# Swaps in an antibody Fv against a bacterial cytoplasmic protein

The target was a bacterial cytoplasmic protein: MDLPYATLDAAHRHSANHRAELERSDVCGCFFCKKTFEVREVEEWVEDESGTALCPYCGVDSVIGSASGFPVDDAGFIHAMHTRWFS

The starting Fv, numbered sequentially along each chain: VH: QVQLVQSGAEVKKPGSSVKVSCKASGGYSDDLVISWVRQAPGQGLEYLGYINFDTGKTNYNEKFKGRVTITADKSTSTAYMELSSLRSEDTAVYYCARGAIAKNIILLGFFVWGQGTMVTVSS VL: DVVMTQSPLSLPVTLGQPASISCRSSQSLLHSDGSTYLNWFQQRPGQSPRRLIYKATLRLSGVPDRFSGSGSGTDFTLKISRVEAEDVGVYYCMQNLHLPPTFGQGTKLEIK

In silico complex, binder last:
């Protein structure tokens, strides 16, 4: 699935300083390791302005919550994000 | 959550080999690595090498080249470090640590550490 | 290999006073993604190392706010604003931009 770079860039802005948004999310997705999880599984946060989660499975600061409005549990979306930011 | 559990302490004679295991709970995904670091008594941290579980690619510290072999068994989520031709100065605590490598970014941040394995080399 | 040089190697500090540890790298740790790949670890006696600072300046959860990291390029500093007894241990900087990752020699912090 080819998503516009503007869409992927908008989604990326939800990967940091997002603790409140993650706490409102039904599901979180990691676009590095592609696993999904609930916010309560996050054990380690960056103590920046609003809190940034580290993925509980791979430890990368690449987590987006469903409250962002992005389809974080969709394989096509997560793969496009992985490709944009880590390829 | 993610944990690294290492094999138990070992006492070895000079000239022999030791193989330390590191089992990860929570599985592995693409581009994840296990690194090995040691610490002799009263000394600093010294990198030995890593293995990428998905590709089998390894990297070794040149100081240990030829004596260290790092392997992985993806089916059991276990990495192994073997150090051969042991000397008394190889007496140390050996740690495994977890990180990740993307194609253009090295994320060996050592964010999860095993409990350490004491290896004592003595006559 | 990138050489990481810490100063001082031994740091006796009076309780409640500030402490500062310097780390210098032989190559820039700034990546084209805008991040600086320098980490600080604390190792308390008898324990595994614990990561304190990520990407030069970002403190991790569970790390007291008296710890801060600063610096860019090749020169970095870890500061403890008010040293407490629990801060005793050895502190390491580590770069993870260039293979192989390399550590500084360590700075042993003691209460005098």
């Amino acid at each position: 699935m080819d998503l516009p770079y503007a869409t992927l860039d908008a989604a990326h802005r939800h990967s940091a300083n997002h603790r409140a948004e993650l706490e409102r999310s039904d599901v979180c997705g990691c676009f590095f390791c592609k696993k999904t999880f609930e916010v309560r599984e996050v054990e380690e946060w960056v103590e920046d302005e609003s809190g940034t989660a580290l993925c509980p499975y791979c430890g990368v600061d690449s987590v987006i919550g469903s409250a962002s409005g992005f389809p974080v549990d969709d394989a096509g979306f997560i793969h496009a994000m992985h490709t944009r930011w880590f390829s | 959550q993610v944990q690294l559990v290492q094999s138990g302490a070992e006492v070895k004679k000079p000239g022999s080999s030791v193989k330390v295991s590191c089992k990860a709970s929570g599985g592995y995904s693409d581009d994840l690595v296990i690194s090995w670091v040691r610490q002799a008594p009263g000394q600093g941290l010294e990198y030995l090498g890593y293995i990428n579980f998905d590709t089998g690619k390894t990297n070794y510290n040149e100081k240990f080249k030829g004596r260290v072999t790092i392997t992985a068994d993806k089916s059991t989520s276990t990495a192994y470090m073997e150090l051969s031709s042991l000397r008394s100065e190889d007496t140390a605590v050996y740690y495994c640590a977890r990180g990740a490598i993307a194609k253009n970014i090295i994320l060996l941040g050592f964010f999860v550490w095993g409990q350490g394995t004491m290896v004592t080399v003595s006559s | 290999d990138v050489v990481m040089t810490q100063s001082p190697l031994s740091l006796p500090v009076t309780l409640g006073q500030p402490a500062s540890i310097s780390c210098r790298s032989s190559q820039s740790l700034l990546h084209s993604d805008g991040s600086t790949y320098l980490n600080w670890f604390q190792q308390r006696p008898g324990q595994s190392p614990r990561r304190l600072i990520y990407k030069a300046t970002l403190r991790l959860s569970g790390v007291p706010d008296r710890f801060s990291g600063s610096g860019s390029g090749t020169d970095f500093t870890l500061k403890i604003s008010r040293v407490e007894a629990e801060d005793v241990g050895v502190y390491y900087c580590m770069q993870n931009l260039h293979l192989p990752p390399t550590f500084g020699q360590g700075t042993k912090l003691e209460i005098k």

All structures and binding effects described here were computed, and none was measured.

## Step 1

Light-chain Leu58→Val scored below the starting design, which remained the working design. In CDR-L2, the leucine had rested against target Val46. The variant could not be placed with confidence, but valine is one carbon shorter and may have fallen short of that hydrophobic partner.

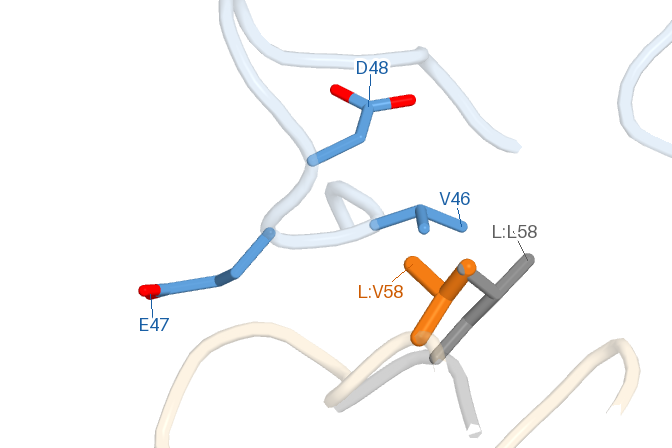
Light-chain Leu58→Val near target Val46, Glu47 and Asp48, with the old side chain gray, the new one orange and the target blue. The close-ups each come from a single predicted structure, whose polar contacts are dashed; the text follows the consensus of the predictions, so the two can differ.

## Step 2

Heavy-chain Ile101→Val + light-chain Leu58→Tyr + light-chain Ser61→Met came out far behind in the prediction. Ile101, in CDR-H3, had only grazed target Phe32, whereas Leu58 had leaned on target Val46 and Ser61 had hydrogen-bonded to the backbone of target Trp45. Two bulkier side chains may have crowded CDR-L2, but the variant had no reliable pose and the three effects could not be separated.

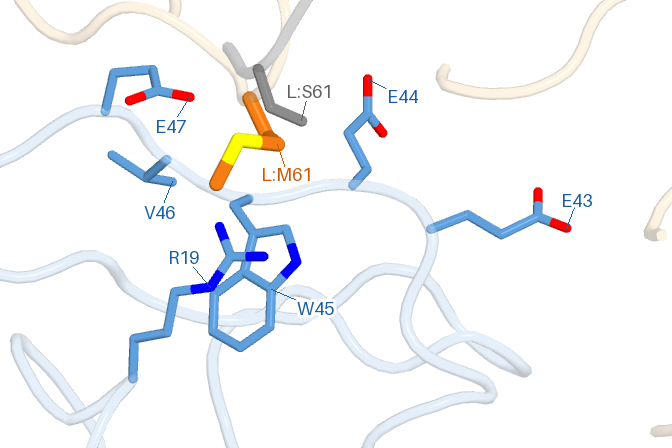
Light-chain Ser61→Met beside target Arg19 and Glu43 through Glu47.

## Step 3

Light-chain Arg59→Tyr scored about level with the working design and was not kept. Both residues lay against target Glu47 and made a backbone-to-backbone hydrogen bond with it, which probably explained the tolerance at this CDR-L2 position. Elsewhere, light-chain Arg51 gained a salt bridge with target Glu44 and heavy-chain Ser29 met target Lys35, while heavy-chain Leu107 left target Val60.

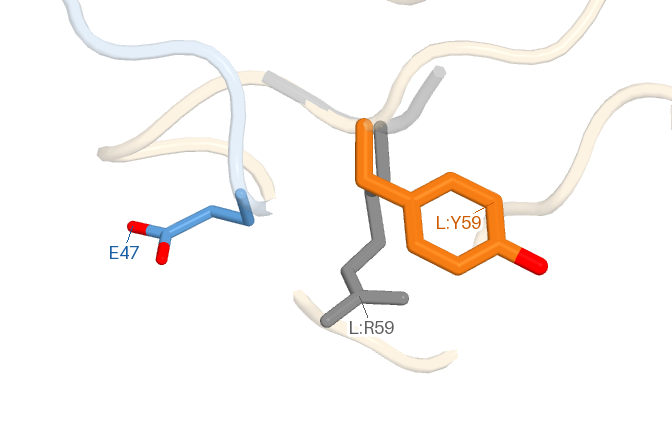
Light-chain Arg59→Tyr next to target Glu47.

## Step 4

The predicted effect of light-chain Ser61→Lys was negative. Serine had nestled against target Trp45 and Glu47, bonding to the Trp45 backbone through both its own backbone and its hydroxyl. No dependable pose emerged for lysine. Despite the acidic neighbors, the site seemed better suited to a small hydroxyl than to a long, positive side chain.

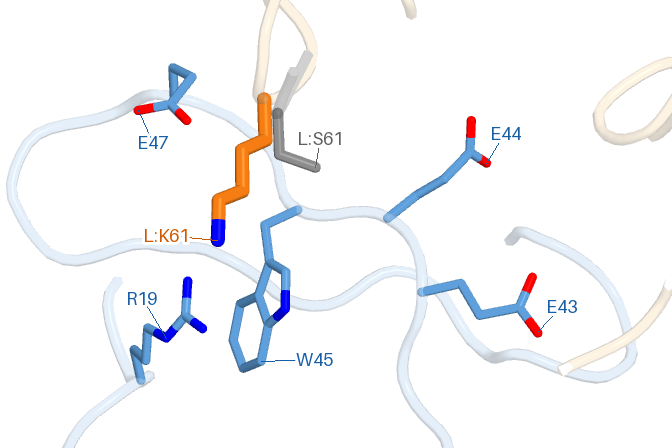
Light-chain Ser61→Lys among target Arg19, Glu43, Glu44, Trp45 and Glu47.

## Step 5

Heavy-chain Tyr28→Phe + Ser29→Leu + Lys103→Glu came out ahead in the prediction and became the working design. In CDR-H1, Tyr28 had lacked a steady partner, but Phe28 lay against target Arg40 and Glu41. Leu29 gave up the serine's contact with target Cys33. In CDR-H3, Lys103 had only brushed target Phe86 and Ser87, while Glu103 hydrogen-bonded to target His82.

The pose also shifted: heavy-chain Asp31 moved from target Phe32 to Lys35, and heavy-chain Arg98 lost its bond to the backbone of target Tyr57. No single swap could be given the credit.

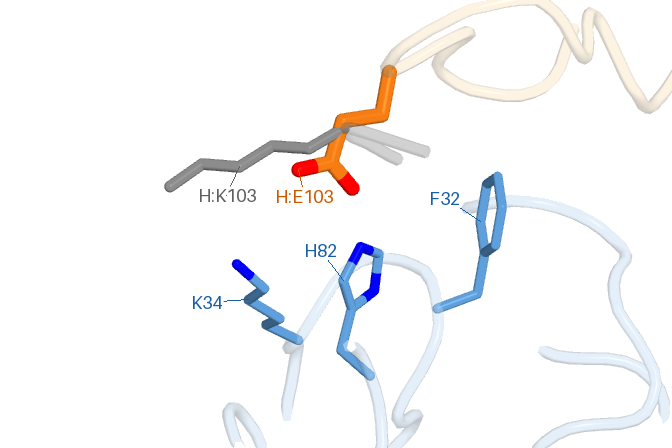
Heavy-chain Lys103→Glu with target Phe32, Lys34 and His82.

## Step 6

Heavy-chain Phe28→His + heavy-chain Glu103→Arg + light-chain Asp33→Lys scored far below the working design. The swaps replaced the ring lying on target Arg40 and Glu41, the carboxylate bonded to target His82, and a CDR-L1 aspartate at the edge of target Trp85 and Phe86. Turning two acids into bases was a plausible cause, although no trustworthy pose supported that reading.

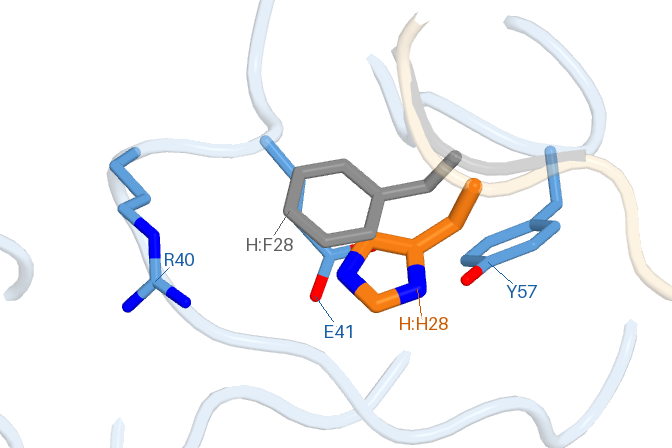
Heavy-chain Phe28→His, one of three swaps, near target Arg40, Glu41 and Tyr57.

## Step 7

For light-chain Leu60→Gly, the predicted effect was strongly negative. This CDR-L2 leucine had covered target Val46, and the variant's placement was uncertain. Glycine presumably removed that hydrophobic contact and may also have loosened the loop between light-chain Arg59 and Ser61, both of which had bonded to the target's backbone.

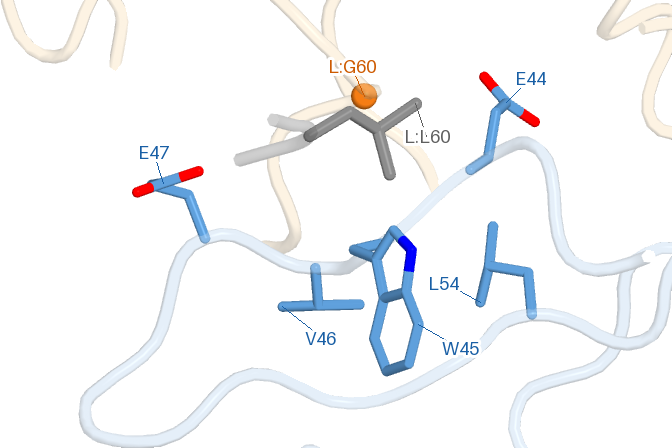
Light-chain Leu60→Gly beside target Glu44 through Glu47 and Leu54.

## Step 8

Heavy-chain Phe111→Asp fell far behind in the prediction. The CDR-H3 ring had lain over target Gly59, where the absence of a side chain allows a close approach to the backbone. The variant gave no reliable pose, but aspartate probably covered this patch poorly and brought a charge that was costly to bury.

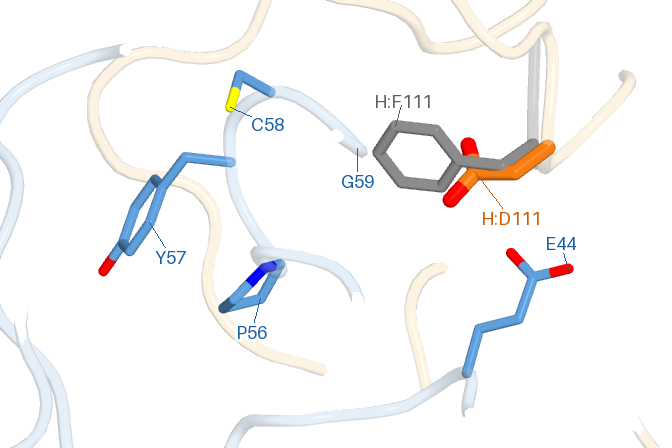
Heavy-chain Phe111→Asp near target Glu44 and Pro56 through Gly59.

## Step 9

On its own, heavy-chain Phe28→His had a roughly neutral predicted effect, so Phe28 stayed. Histidine traded contact with target Arg40 for Tyr57 and hydrogen-bonded to target Glu41 and Tyr57, while heavy-chain Asp30 lost its contact with that tyrosine. The new bonds brought no net advantage. The result also suggested that the loss in step 6 involved one or both charge reversals.

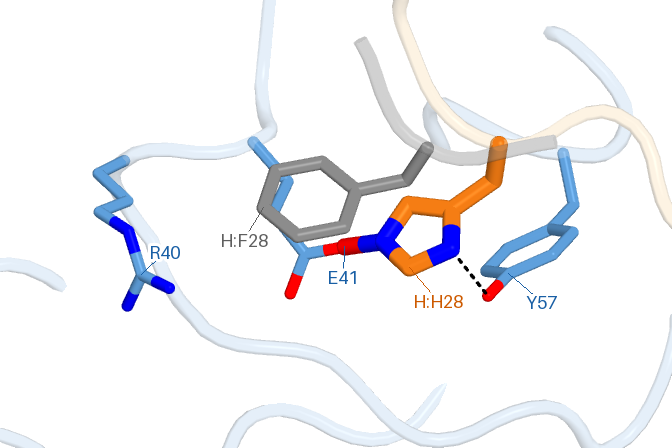
Heavy-chain Phe28→His with target Arg40, Glu41 and Tyr57.

## Step 10

Heavy-chain Glu103→Asp came out about even in the prediction and was set aside. The shorter acid lost the hydrogen bond to target His82 and found no other steady partner. That bond therefore appeared dispensable, and the negative charge common to both residues may have mattered more.

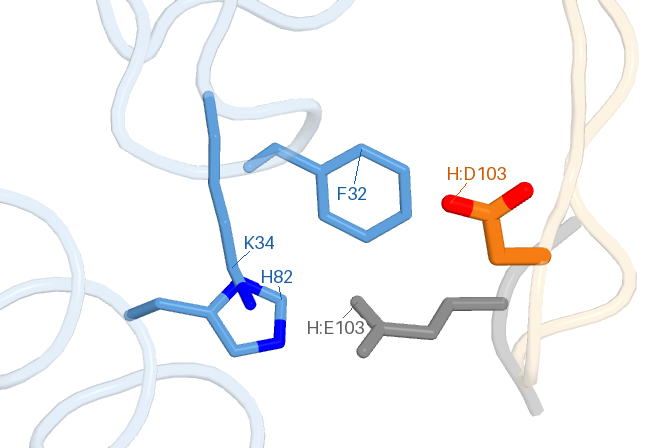
Heavy-chain Glu103→Asp near target Phe32, Lys34 and His82.

## Step 11

With light-chain Tyr54→Lys, the variant scored far below the working design. This framework tyrosine had pressed against target Leu54 and Asp61, hydrogen-bonding to both the backbone and the side chain of the aspartate. Lysine could not be modelled confidently at the interface. Its charge might pair with an acid, but was apparently no substitute for a rigid ring holding a hydroxyl in place.

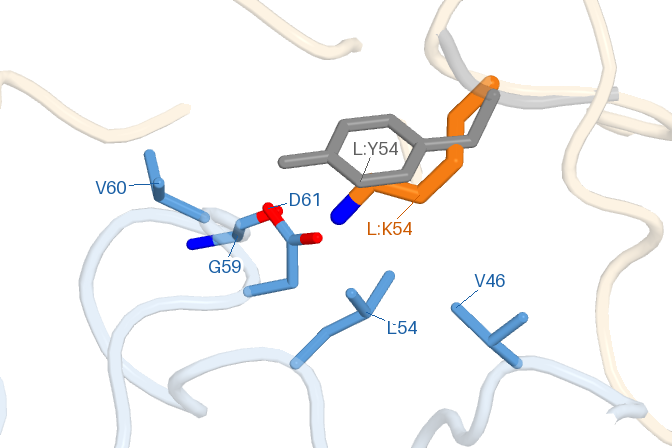
Light-chain Tyr54→Lys among target Val46, Leu54, Gly59, Val60 and Asp61.

## Step 12

Heavy-chain Phe28→Gln scored above the working design and was carried forward. Where the ring had met target Arg40 and Glu41, glutamine lay against target Lys35 and Tyr57 and hydrogen-bonded to the backbone of target Thr36. Heavy-chain Asp30 gained a salt bridge and a backbone hydrogen bond with Lys35, although other contacts lapsed, including a bond from heavy-chain Arg98 to target Pro56. The flexible amide may have seated CDR-H1 better along this polar stretch.

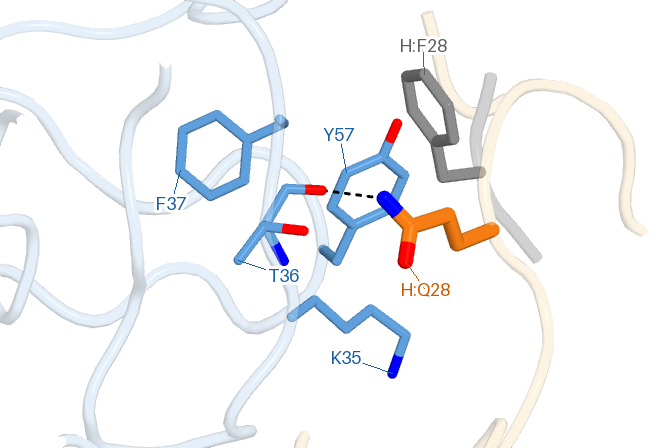
Heavy-chain Phe28→Gln with target Lys35, Thr36, Phe37 and Tyr57.

## Step 13

Heavy-chain Glu103→Tyr had a negative predicted effect. In the working design, the glutamate by then formed a salt bridge with target Lys34 and touched target His82. Tyrosine only skimmed those residues and target Phe32, and heavy-chain Asp30 lost its bonds to target Lys35. Together with the tolerated aspartate, this suggested a preference for an acid here.

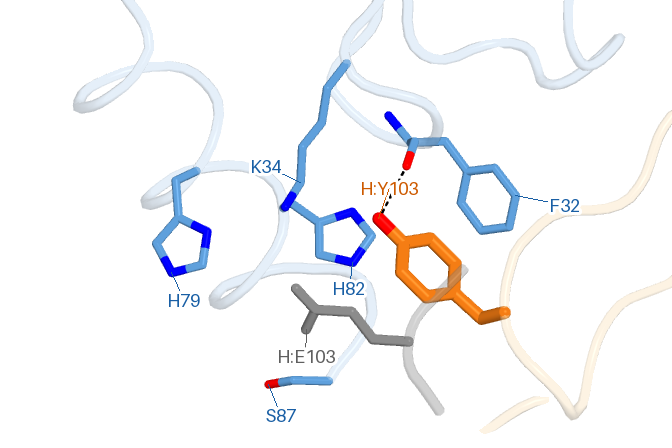
Heavy-chain Glu103→Tyr near target Phe32, Lys34, His79, His82 and Ser87.

## Step 14

Heavy-chain Asp31→Glu came out behind in the prediction. The CDR-H1 aspartate had made only glancing contact with target Lys35, and glutamate held no steady contact at all. In CDR-H3, heavy-chain Ile105 came away from target Phe32. That loss may have contributed, but the local contacts did not explain the result.

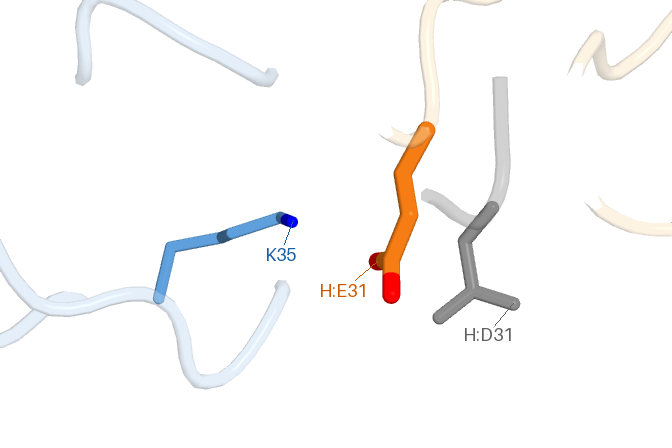
Heavy-chain Asp31→Glu beside target Lys35.

## Step 15

Heavy-chain Ile105→Ala scored below the working design. Isoleucine had spanned target Phe32 and Phe86, and alanine reached neither, so the loss of hydrophobic contact with those rings was the likeliest cause. The salt bridge from heavy-chain Asp30 to target Lys35 also disappeared, as did a hydrogen bond from heavy-chain Gln1 to target Glu43.

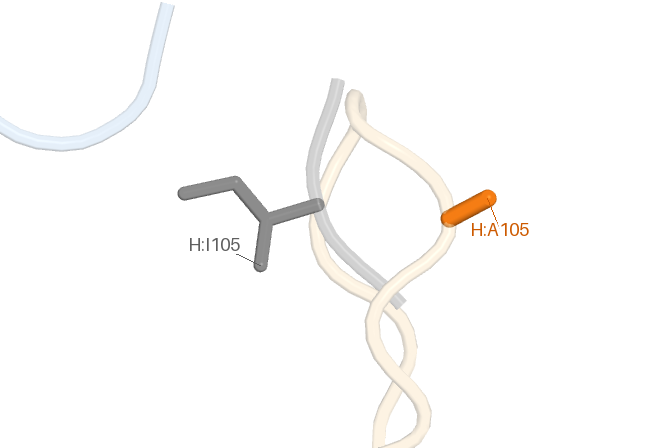
Heavy-chain Ile105→Ala, with no target residue near enough to be drawn.

## Step 16

The predicted effect of light-chain Asp33→Asn was positive, and the swap was kept. Aspartate had hardly reached target Trp85 and Phe86, whereas asparagine settled against Trp85 and hydrogen-bonded to its backbone. An amide can donate a hydrogen bond that a carboxylate cannot, and a neutral group probably suited this aromatic patch better. Heavy-chain Asp30 meanwhile lost its backbone bond to target Lys35.

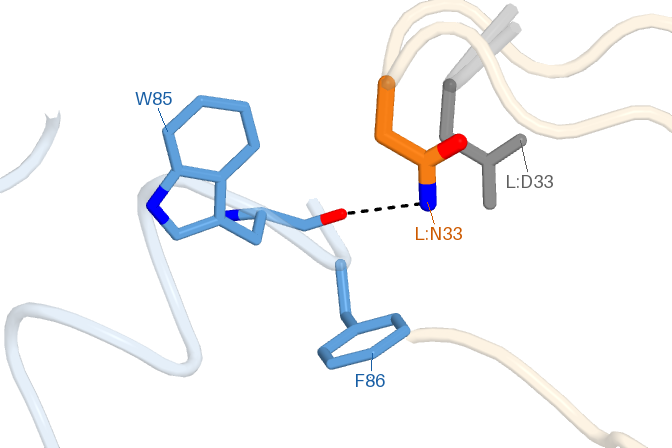
Light-chain Asp33→Asn next to target Trp85 and Phe86.

## The final design and what the target favored

The best design carried heavy-chain Tyr28→Gln + Ser29→Leu + Lys103→Glu, together with light-chain Asp33→Asn. It came out far ahead of the start in the prediction, with a confidently modelled interface.

Its sequence was: VH: QVQLVQSGAEVKKPGSSVKVSCKASGGQLDDLVISWVRQAPGQGLEYLGYINFDTGKTNYNEKFKGRVTITADKSTSTAYMELSSLRSEDTAVYYCARGAIAENIILLGFFVWGQGTMVTVSS VL: DVVMTQSPLSLPVTLGQPASISCRSSQSLLHSNGSTYLNWFQQRPGQSPRRLIYKATLRLSGVPDRFSGSGSGTDFTLKISRVEAEDVGVYYCMQNLHLPPTFGQGTKLEIK

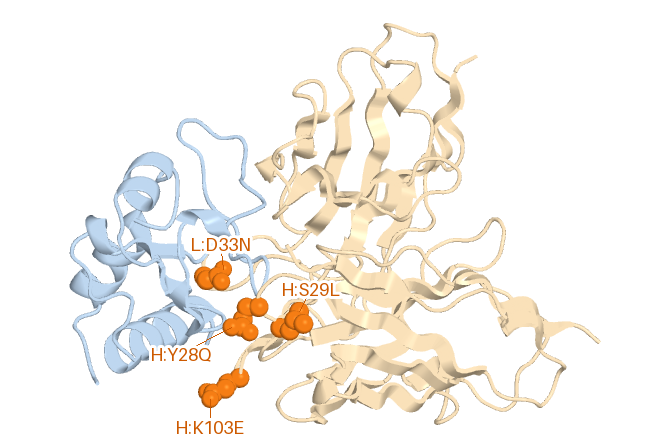
The whole final complex, with the target pale blue, the binder pale orange and side chains that differ from the start as orange spheres.

In the light chain, the predictions favored leucines at 58 and 60 against target Val46, a small serine at 61 bonded to the backbone of target Trp45, and tyrosine at 54 on target Leu54 and Asp61. A neutral amide was preferred at 33, beside target Trp85. Position 59, which bonded through its backbone, accepted either arginine or tyrosine.

In the heavy chain, they favored an aromatic ring at 111 over target Cys58 and Gly59, and a sizeable hydrophobic residue at 105 against target Phe32 and Phe86. Near target Lys34 and Lys35, they preferred glutamine at 28, aspartate at 31 and an acid at 103.

The predictions argued against trimming the hydrophobic contacts, replacing light-chain Tyr54 or heavy-chain Phe111 with a charged residue, and putting a long side chain at light-chain 61. Even beside the target's acidic residues, they favored close fit and existing hydrogen bonds over an added lysine.